Designing a nanobody against an Asp23/Gls24 family stress protein

The target is an Asp23/Gls24 family envelope stress response protein from Actinomycetes.

Target sequence: MSSDEAPDQAEAVATAVLAVPGVHSLHAGLLGEAATYLPGRRVNGVRLGADDCEVHVVLAWDVPVLETADRVRVAVEPLVAGPVHVTVEDLAPQADQP

Starting nanobody, numbered sequentially along the chain: QVQLQESGGGLVQPGGSLRLSCAASGSISGIDFIGWYRQVPGKERELVATITSDGKTFFADSARGRFTISRGNAKNTVYLQMNNLKPEDTAVYYCWSLTIRDGPDLTWGQGTQVTVSS

Co-folded model of the target and the binder:
Amino acid sequence: MSSDEAPDQAEAVATAVLAVPGVHSLHAGLLGEAATYLPGRRVNGVRLGADDCEVHVVLAWDVPVLETADRVRVAVEPLVAGPVHVTVEDLAPQADQP
Amino acid sequence: QVQLQESGGGLVQPGGSLRLSCAASGSISGIDFIGWYRQVPGKERELVATITSDGKTFFADSARGRFTISRGNAKNTVYLQMNNLKPEDTAVYYCWSLTIRDGPDLTWGQGTQVTVSS
């Protein structure tokens, strides 16, 4: 984590999503349309609309998909004002992080 | 389950300041997010500010630059300092907490009224 800047809303959402057990990663969509673009960086898998929030995830292949997606929705809910839409883009095996 | 108690609301003139407190019934050091929402009757609730377990802060655009948020872990309390208050800041302010790792556990306080009137 960077200690020099306060996180923006998209980064707070990404932090919450990645903390949910069974979430492998965030996914920017096929064309990068499911991302928030910031100066010098982008937050994949989070799109903040005027009235809603979209979250796009890759889940571990062995988790209950609907239950895990609902846990993602609940984790994001306090960080945004409107409805949270969760899209599961893919399933992946869990792997050790570098 | 952690219970949350808000305090510090009241009546203030435009340009004034208030500090809200959210006291937790237990340790806040393991809570992933603690924050504040506000709600005007008949409107959707609005996120105001949140602070993570490692001290990162996030603010809605309406609050950025005027409000600050901090954690007092030894006192199990989160503070929202509100400066340069405007009539549109009038709302019931709710504290909330979120612990994610053992399945999301979301808790809300009962709310404290903030009224900004000329």
């Amino acid at each position: 984590m960077s200690s020099d800047e306060a996180p923006d809303q998209a980064e707070a959402v990404a932090t919450a999503v990645l903390a949910v057990p069974g979430v492998h990663s965030l996914h920017a969509g096929l064309l990068g349309e499911a991302a928030t673009y910031l100066p010098g960086r982008r937050v994949n898998g989070v799109r903040l609309g005027a009235d809603d929030c979209e979250v796009h995830v890759v889940l571990a292949w062995d988790v209950p998909v609907l239950e895990t997606a609902d846990r993602v929705r609940v984790a994001v809910e306090p960080l945004v004002a409107g409805p949270v839409h969760v899209t599961v883009e893919d399933l992946a095996p869990q792997a050790d992080q570098p | 389950q952690v219970q949350l108690q808000e305090s510090g609301g009241g009546l203030v003139q435009p340009g004034g300041s208030l500090r809200l407190s959210c006291a937790a019934s237990g340790s806040i050091s393991g809570i992933d997010f603690i924050g504040w929402y506000r709600q005007v009757p008949g409107k959707e609730r609005e996120l105001v500010a949140t602070i993570t377990s490692d001290g990162k802060t996030f603010f809605a655009d309406s609050a950025r630059g005027r409000f600050t948020i901090s954690r007092g872990n030894a006192k199990n309390t989160v503070y929202l300092q509100m400066n340069n208050l405007k009539p549109e800041d009038t709302a019931v302010y709710y504290c909330w907490s979120l612990t994610i790792r053992d399945g999301p556990d979301l808790t809300w306080g009962q709310g404290t009224q903030v009224t900004v009137s000329s």

Every structure and binding change here is a computational prediction, not a laboratory observation.

1. Q: In the model, does F58Y tighten or loosen the complex? A: It loosens it. The binder's Phe58, in CDR2, rests against Asp8, Gln9 and Ala12 on a target helix. Tyrosine keeps Asp8 and Ala12 but trades Gln9 for Glu11, and its hydroxyl finds no hydrogen bond, perhaps adding polarity for no return. The starting design remains the incumbent, our best so far.

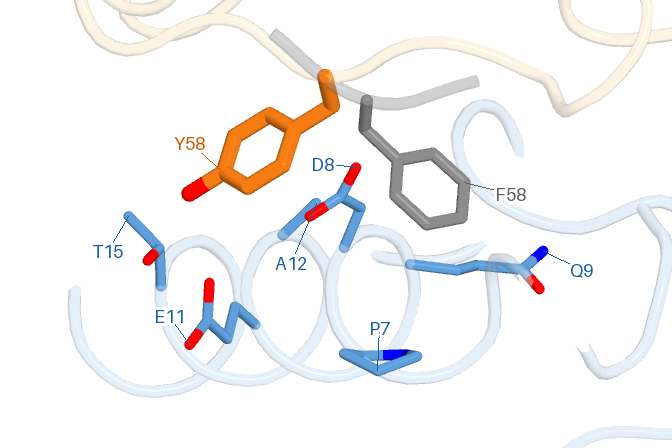
F58Y beside target Asp8, Gln9, Glu11 and Ala12, with the old side chain gray, the new one orange and target residues blue. The close-ups each come from a single predicted structure, whose polar contacts are dashed; the text counts only contacts that most of the models share.

2. Q: With D54G, T57I and F58V together, is predicted binding stronger or weaker? A: Much weaker. Of these CDR2 residues, only Phe58 has a steady hold on the target, and the model cannot place the variant with confidence. Valine probably covers less of the helix than the ring does, though the other two changes may share the blame.

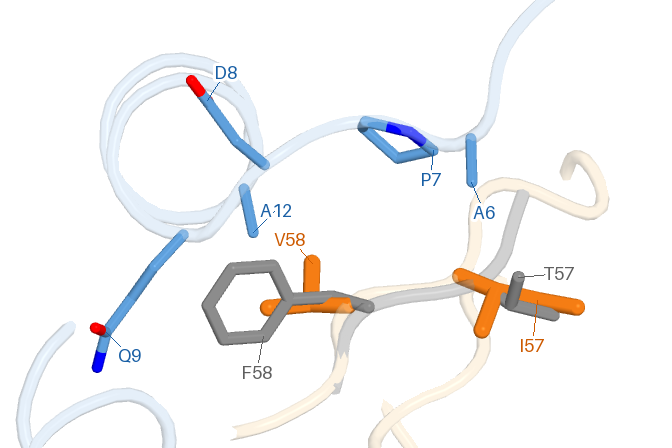
F58V and T57I, overlaid on the incumbent's pose, near target Asp8, Gln9 and Ala12.

3. Q: Hypothetically, would K56R, T57E and F58Y make this binder worse or better? A: Far worse, with no reliable pose. The binder's Lys56 and Thr57 have no lasting target contact to lose. F58Y already fares poorly alone, and a glutamate near the target's acidic Asp8 could add repulsion.

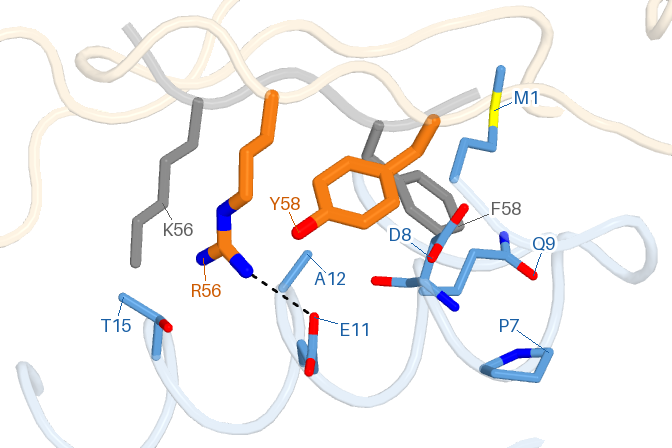
F58Y and K56R near target Asp8, Gln9, Glu11 and Ala12.

4. Q: Is predicted binding lower or higher after T52S and T57F? A: Higher. Neither CDR2 threonine touches the target consistently, and Ser52 doesn't either. The new Phe57 just grazes the target's Glu5 and Asp8, while the binder's framework Leu47 picks up target Val80. The nanobody may be settling a little differently, but such light contacts don't fully explain the gain, and neither change is tested alone. Both enter the incumbent.

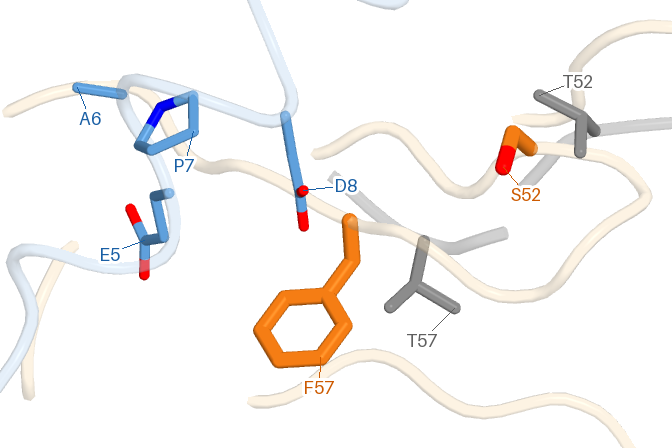
T57F and T52S near target Glu5, Ala6, Pro7 and Asp8.

5. Q: Going by the prediction, would you keep the L106F variant or drop it? A: Drop it; modelled binding suffers. In CDR3, leucine and phenylalanine both lean on the target's Pro78, so the larger ring finds no new partner. The binder's Phe33 gains target Thr15, but its Leu47 loses target Val80, suggesting that the extra bulk nudges the rest of the interface.

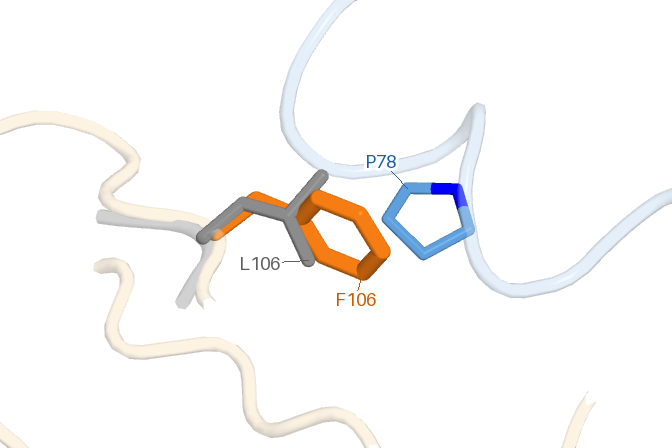
L106F beside target Pro78.

6. Q: What would you expect F58L and P104G to do to binding strength, if anything? A: Probably weaken it greatly. The binder's Phe58 now spans target Glu5, Asp8, Gln9, Ala12 and Leu79, while its Pro104, in CDR3, sits against Arg71, Val74 and Ala75 on another target helix. The variant has no dependable pose. Both changes remove nonpolar surface, and glycine may also make the loop floppier.

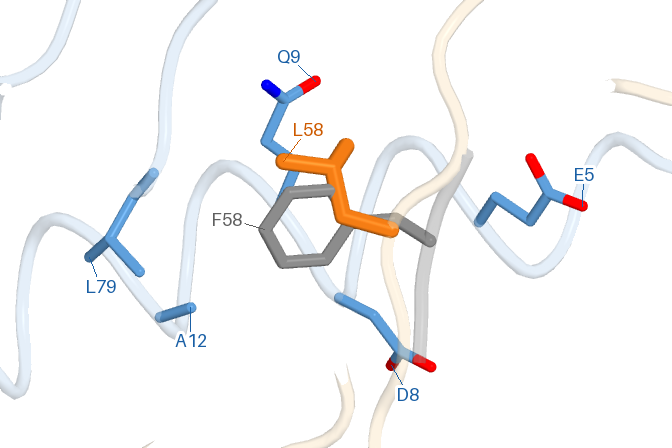
F58L, overlaid on the incumbent's pose, among target Glu5, Asp8, Gln9, Ala12 and Leu79.

7. Q: In the model, do F33Y, F57S and P104V tighten or loosen the complex? A: They loosen it sharply, leaving the docking uncertain. The binder's Phe33, in CDR1, lies on the target's Ala12 and Leu79, nonpolar company that may not suit a hydroxyl. Serine also removes the lightly touching ring at 57, and valine replaces the proline facing target Val74. Their separate effects can't be read here.

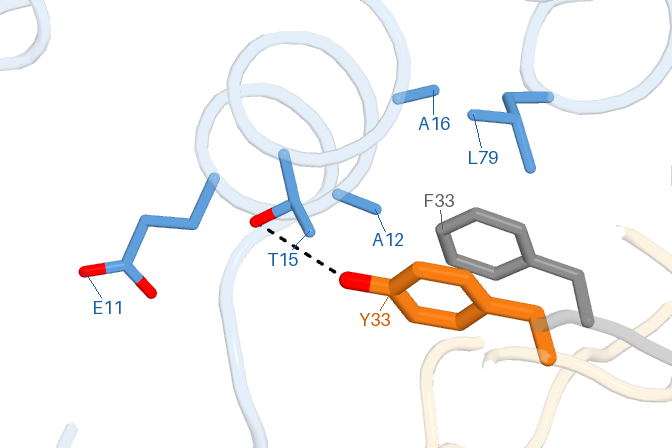
F33Y near target Ala12, Thr15, Ala16 and Leu79.

8. Q: Is the predicted binding of the F33V, F58E and W96F variant stronger or weaker? A: Weaker by a wide margin, and no convincing complex emerges. Three aromatic contacts change at once, including that of CDR3's Trp96 with target Pro78. Smaller side chains at 33 and 96 could leave gaps, while glutamate at 58 would bring negative charge toward the target's Glu5 and Asp8.

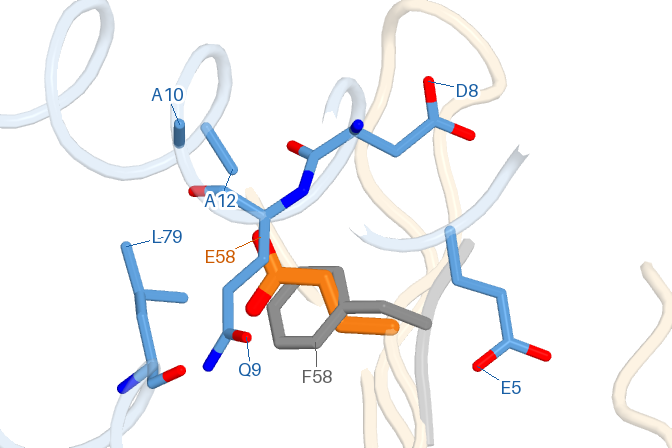
F58E, overlaid on the incumbent's pose, near target Glu5, Asp8, Gln9 and Ala12.

9. Q: Hypothetically, would F59R make this binder worse or better? A: Better. In CDR2, Phe59 simply rests against the target's Glu5. Arginine keeps that contact and adds a salt bridge and a backbone hydrogen bond with the same residue, so a positive charge appears to suit this acidic stretch. In the framework, Asp61 also meets target Met1, and Arg64 hydrogen-bonds to target Ser2. F59R joins the incumbent.

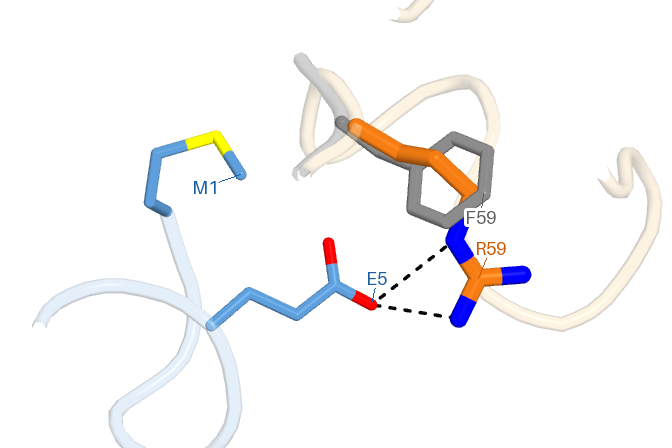
F59R beside target Met1 and Glu5.

10. Q: Is predicted binding lower or higher after W96L? A: Far lower. The binder's Trp96 lies against target Pro78, and with leucine the model no longer settles on a binding mode. This lone change stays hydrophobic, so greasiness is apparently not enough. The broad, flat indole probably suits the proline ring, and may also support the binder's own CDR3.

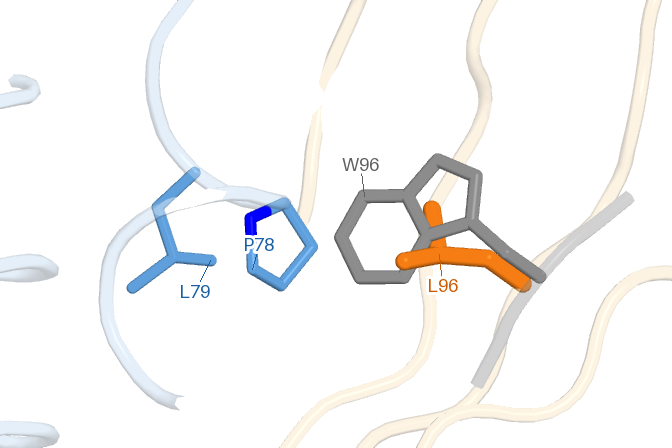
W96L near target Pro78 and Leu79.

11. Q: On the model's evidence, would you keep or drop F33L with L106V? A: Drop the pair; predicted binding suffers badly. The binder's Val106 still meets target Pro78, but Leu33 loses target Ala12 and only skims Leu79. The pose moves, with the binder's Arg45 replacing its Tyr37 in bonding to the target's Glu77 backbone, and its Phe57 engaging target Asp4. Leu47 lets go of target Val80, and the incumbent's salt bridge from Lys56 to target Glu11 disappears. The smaller side chains may fail to hold the original seating.

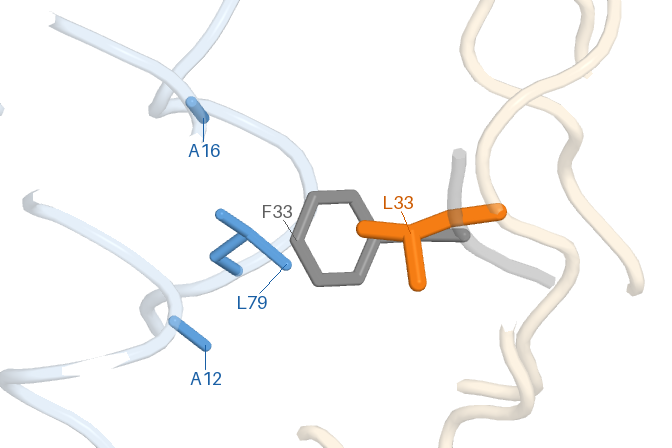
F33L near target Ala12, Ala16 and Leu79.

12. Q: What would you expect L106P to do to binding strength? A: Probably weaken it severely. The binder's Leu106 reaches target Pro78, whereas the proline variant cannot be docked with any assurance. Proline is shorter, restricts the backbone and lacks an amide hydrogen, so it could both lose the contact and distort the end of CDR3.

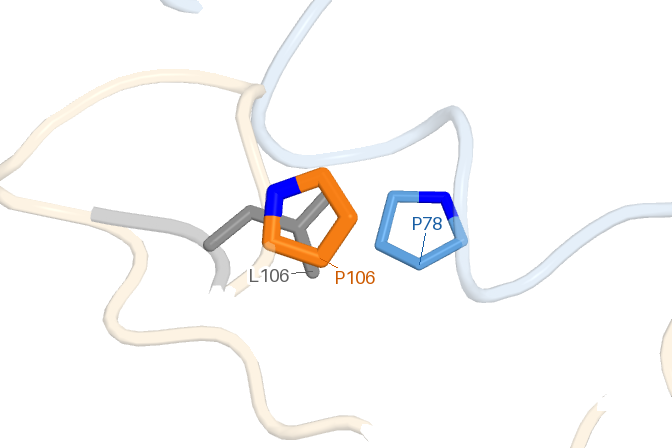
L106P, overlaid on the incumbent's pose, beside target Pro78.

13. Q: In the model, does F33Y alone tighten or loosen the complex? A: It loosens it. Tyrosine keeps target Ala12 but gives up Leu79. The binder's Phe57 and Phe58 gain target Glu5, and its Trp96 gains target Leu79. However, its Lys56 loses the salt bridge to Glu11, its Arg59 stops packing against Glu5, and its Leu98 leaves Ala75. The hydroxyl seems to unsettle a nonpolar site, and may contribute to round 7's result.

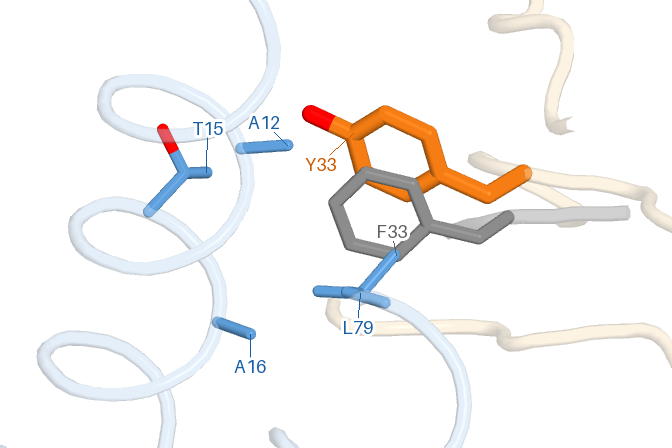
F33Y beside target Ala12, Thr15, Ala16 and Leu79.

14. Q: With F58T and I100M, is predicted binding stronger or weaker? A: Considerably weaker, without a trustworthy pose. The binder's Ile100, in CDR3, nestles among the target's Ala16, Ala19, Val20 and Ala75, where flexible methionine might fit less snugly. Threonine, meanwhile, is unlikely to match the reach of Phe58 from target Asp8 to Leu79. Either change could be responsible.

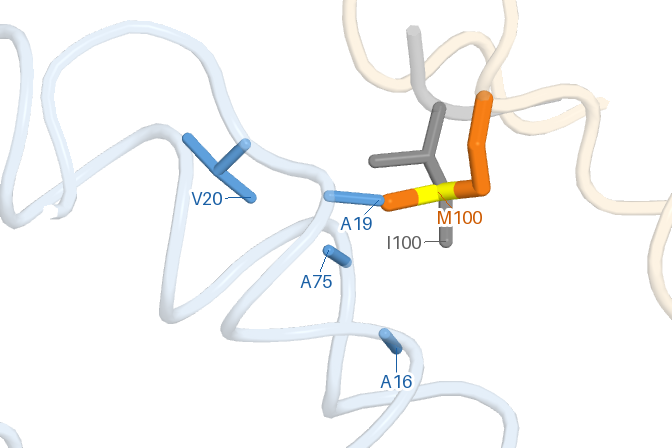
I100M among target Ala16, Ala19, Val20 and Ala75.

15. Q: Hypothetically, would F33I and F58R make this binder worse or better? A: Much worse; the model is unsure where it would sit. Both of the binder's rings touch target Ala12 and Leu79, and both are removed. Arginine might seem a match for the target's nearby Asp8, but position 58 also covers nonpolar surface, so charge may be a poor substitute.

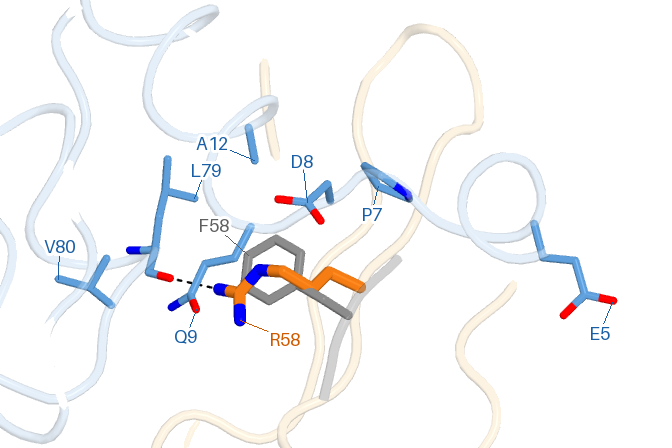
F58R near target Glu5, Asp8, Gln9, Ala12 and Leu79.

16. Q: Is predicted binding lower or higher after I34M, F58Y and P104V? A: Higher. The binder's Val104 keeps the proline's partners and adds target Val20. Its Tyr58 swaps target Met1 for Glu5, retains Asp8, Gln9 and Ala12, and hydrogen-bonds to the Leu79 backbone. Position 34, in CDR1, has no steady contact before or after. The binder's Phe33, Trp96 and Arg101 gain target Ala16, Leu79 and Ala19 respectively, though Lys56 loses its salt bridge. Unlike in round 1, the tyrosine hydroxyl seems to have a partner, but no single change can take the credit. All three enter the incumbent.

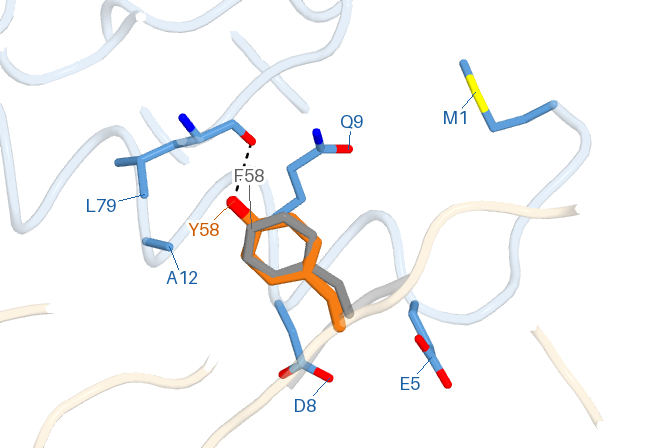
F58Y among target Glu5, Asp8, Gln9, Ala12 and Leu79.

17. Q: Judging by the model, would you keep or drop R59N with L98P? A: Drop them; predicted binding falls steeply and the pose becomes doubtful. Neutral asparagine cannot make the salt bridge from the binder's Arg59 to target Glu5. Proline replaces the CDR3 leucine touching target Ala75 and may kink the loop as well.

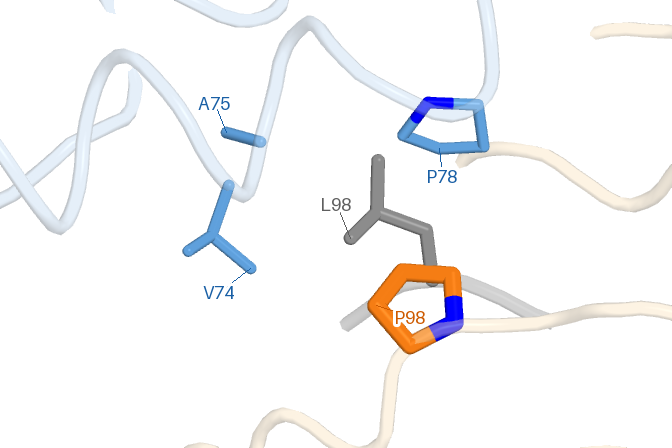
L98P, overlaid on the incumbent's pose, near target Val74, Ala75 and Pro78.

18. Q: What would you expect F33K and L98K to do to binding strength? A: Probably weaken it drastically, as no credible arrangement is found. The binder's Phe33 covers target Ala12, Ala16 and Leu79, and its Leu98 covers target Ala75. Despite the target's acidic residues elsewhere, lysines here would face nonpolar surface, where burying a charge is likely to be costly.

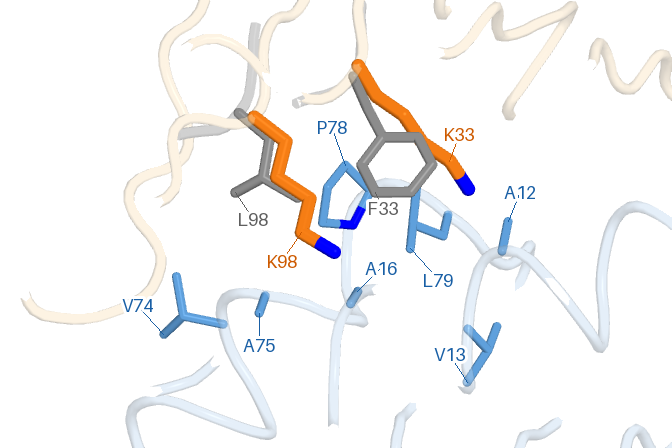
F33K and L98K, overlaid on the incumbent's pose, near target Ala12, Ala16, Ala75 and Leu79.

The best design is the round 16 variant, carrying I34M, T52S, T57F, F58Y, F59R and P104V. It is predicted to bind far better than the start, with a confidently modelled interface.

Final sequence: QVQLQESGGGLVQPGGSLRLSCAASGSISGIDFMGWYRQVPGKERELVATISSDGKFYRADSARGRFTISRGNAKNTVYLQMNNLKPEDTAVYYCWSLTIRDGVDLTWGQGTQVTVSS

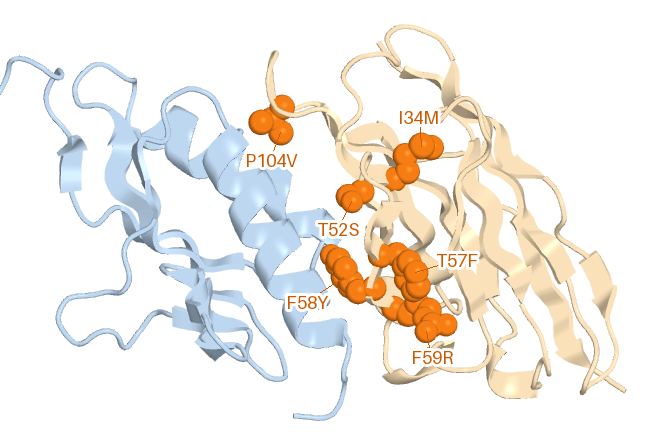
The whole final complex, with the target pale blue, the binder pale orange and side chains that differ from the start as orange spheres.

So what does this target want? The predictions favor nonpolar cover across its two helices. On the binder, that means Phe33 over target Ala12, Ala16 and Leu79, Trp96 against Pro78 and Leu79, and leucine at 106 against Val74 and Pro78. Leu98, Ile100 and Val104 cover the patch around target Val20 and Ala75, though none of these positions is tested alone. In the framework, the unvaried Leu47 meets target Leu79 and Val80, while Tyr37 bonds to the backbone nearby.

Toward the target's acidic N-terminal end, the predictions favor arginine at binder position 59 to pair with Glu5, alongside the binder's Arg64 pairing with Asp4. Position 58 appears to need an aromatic ring, with tyrosine succeeding only in the combination where it bonds to the target's Leu79 backbone.

The model argues against tyrosine at 33, leucine at 96, and phenylalanine or proline at 106. Combined changes also caution against shrinking the rings at 33 and 58, or putting charges on the nonpolar patch.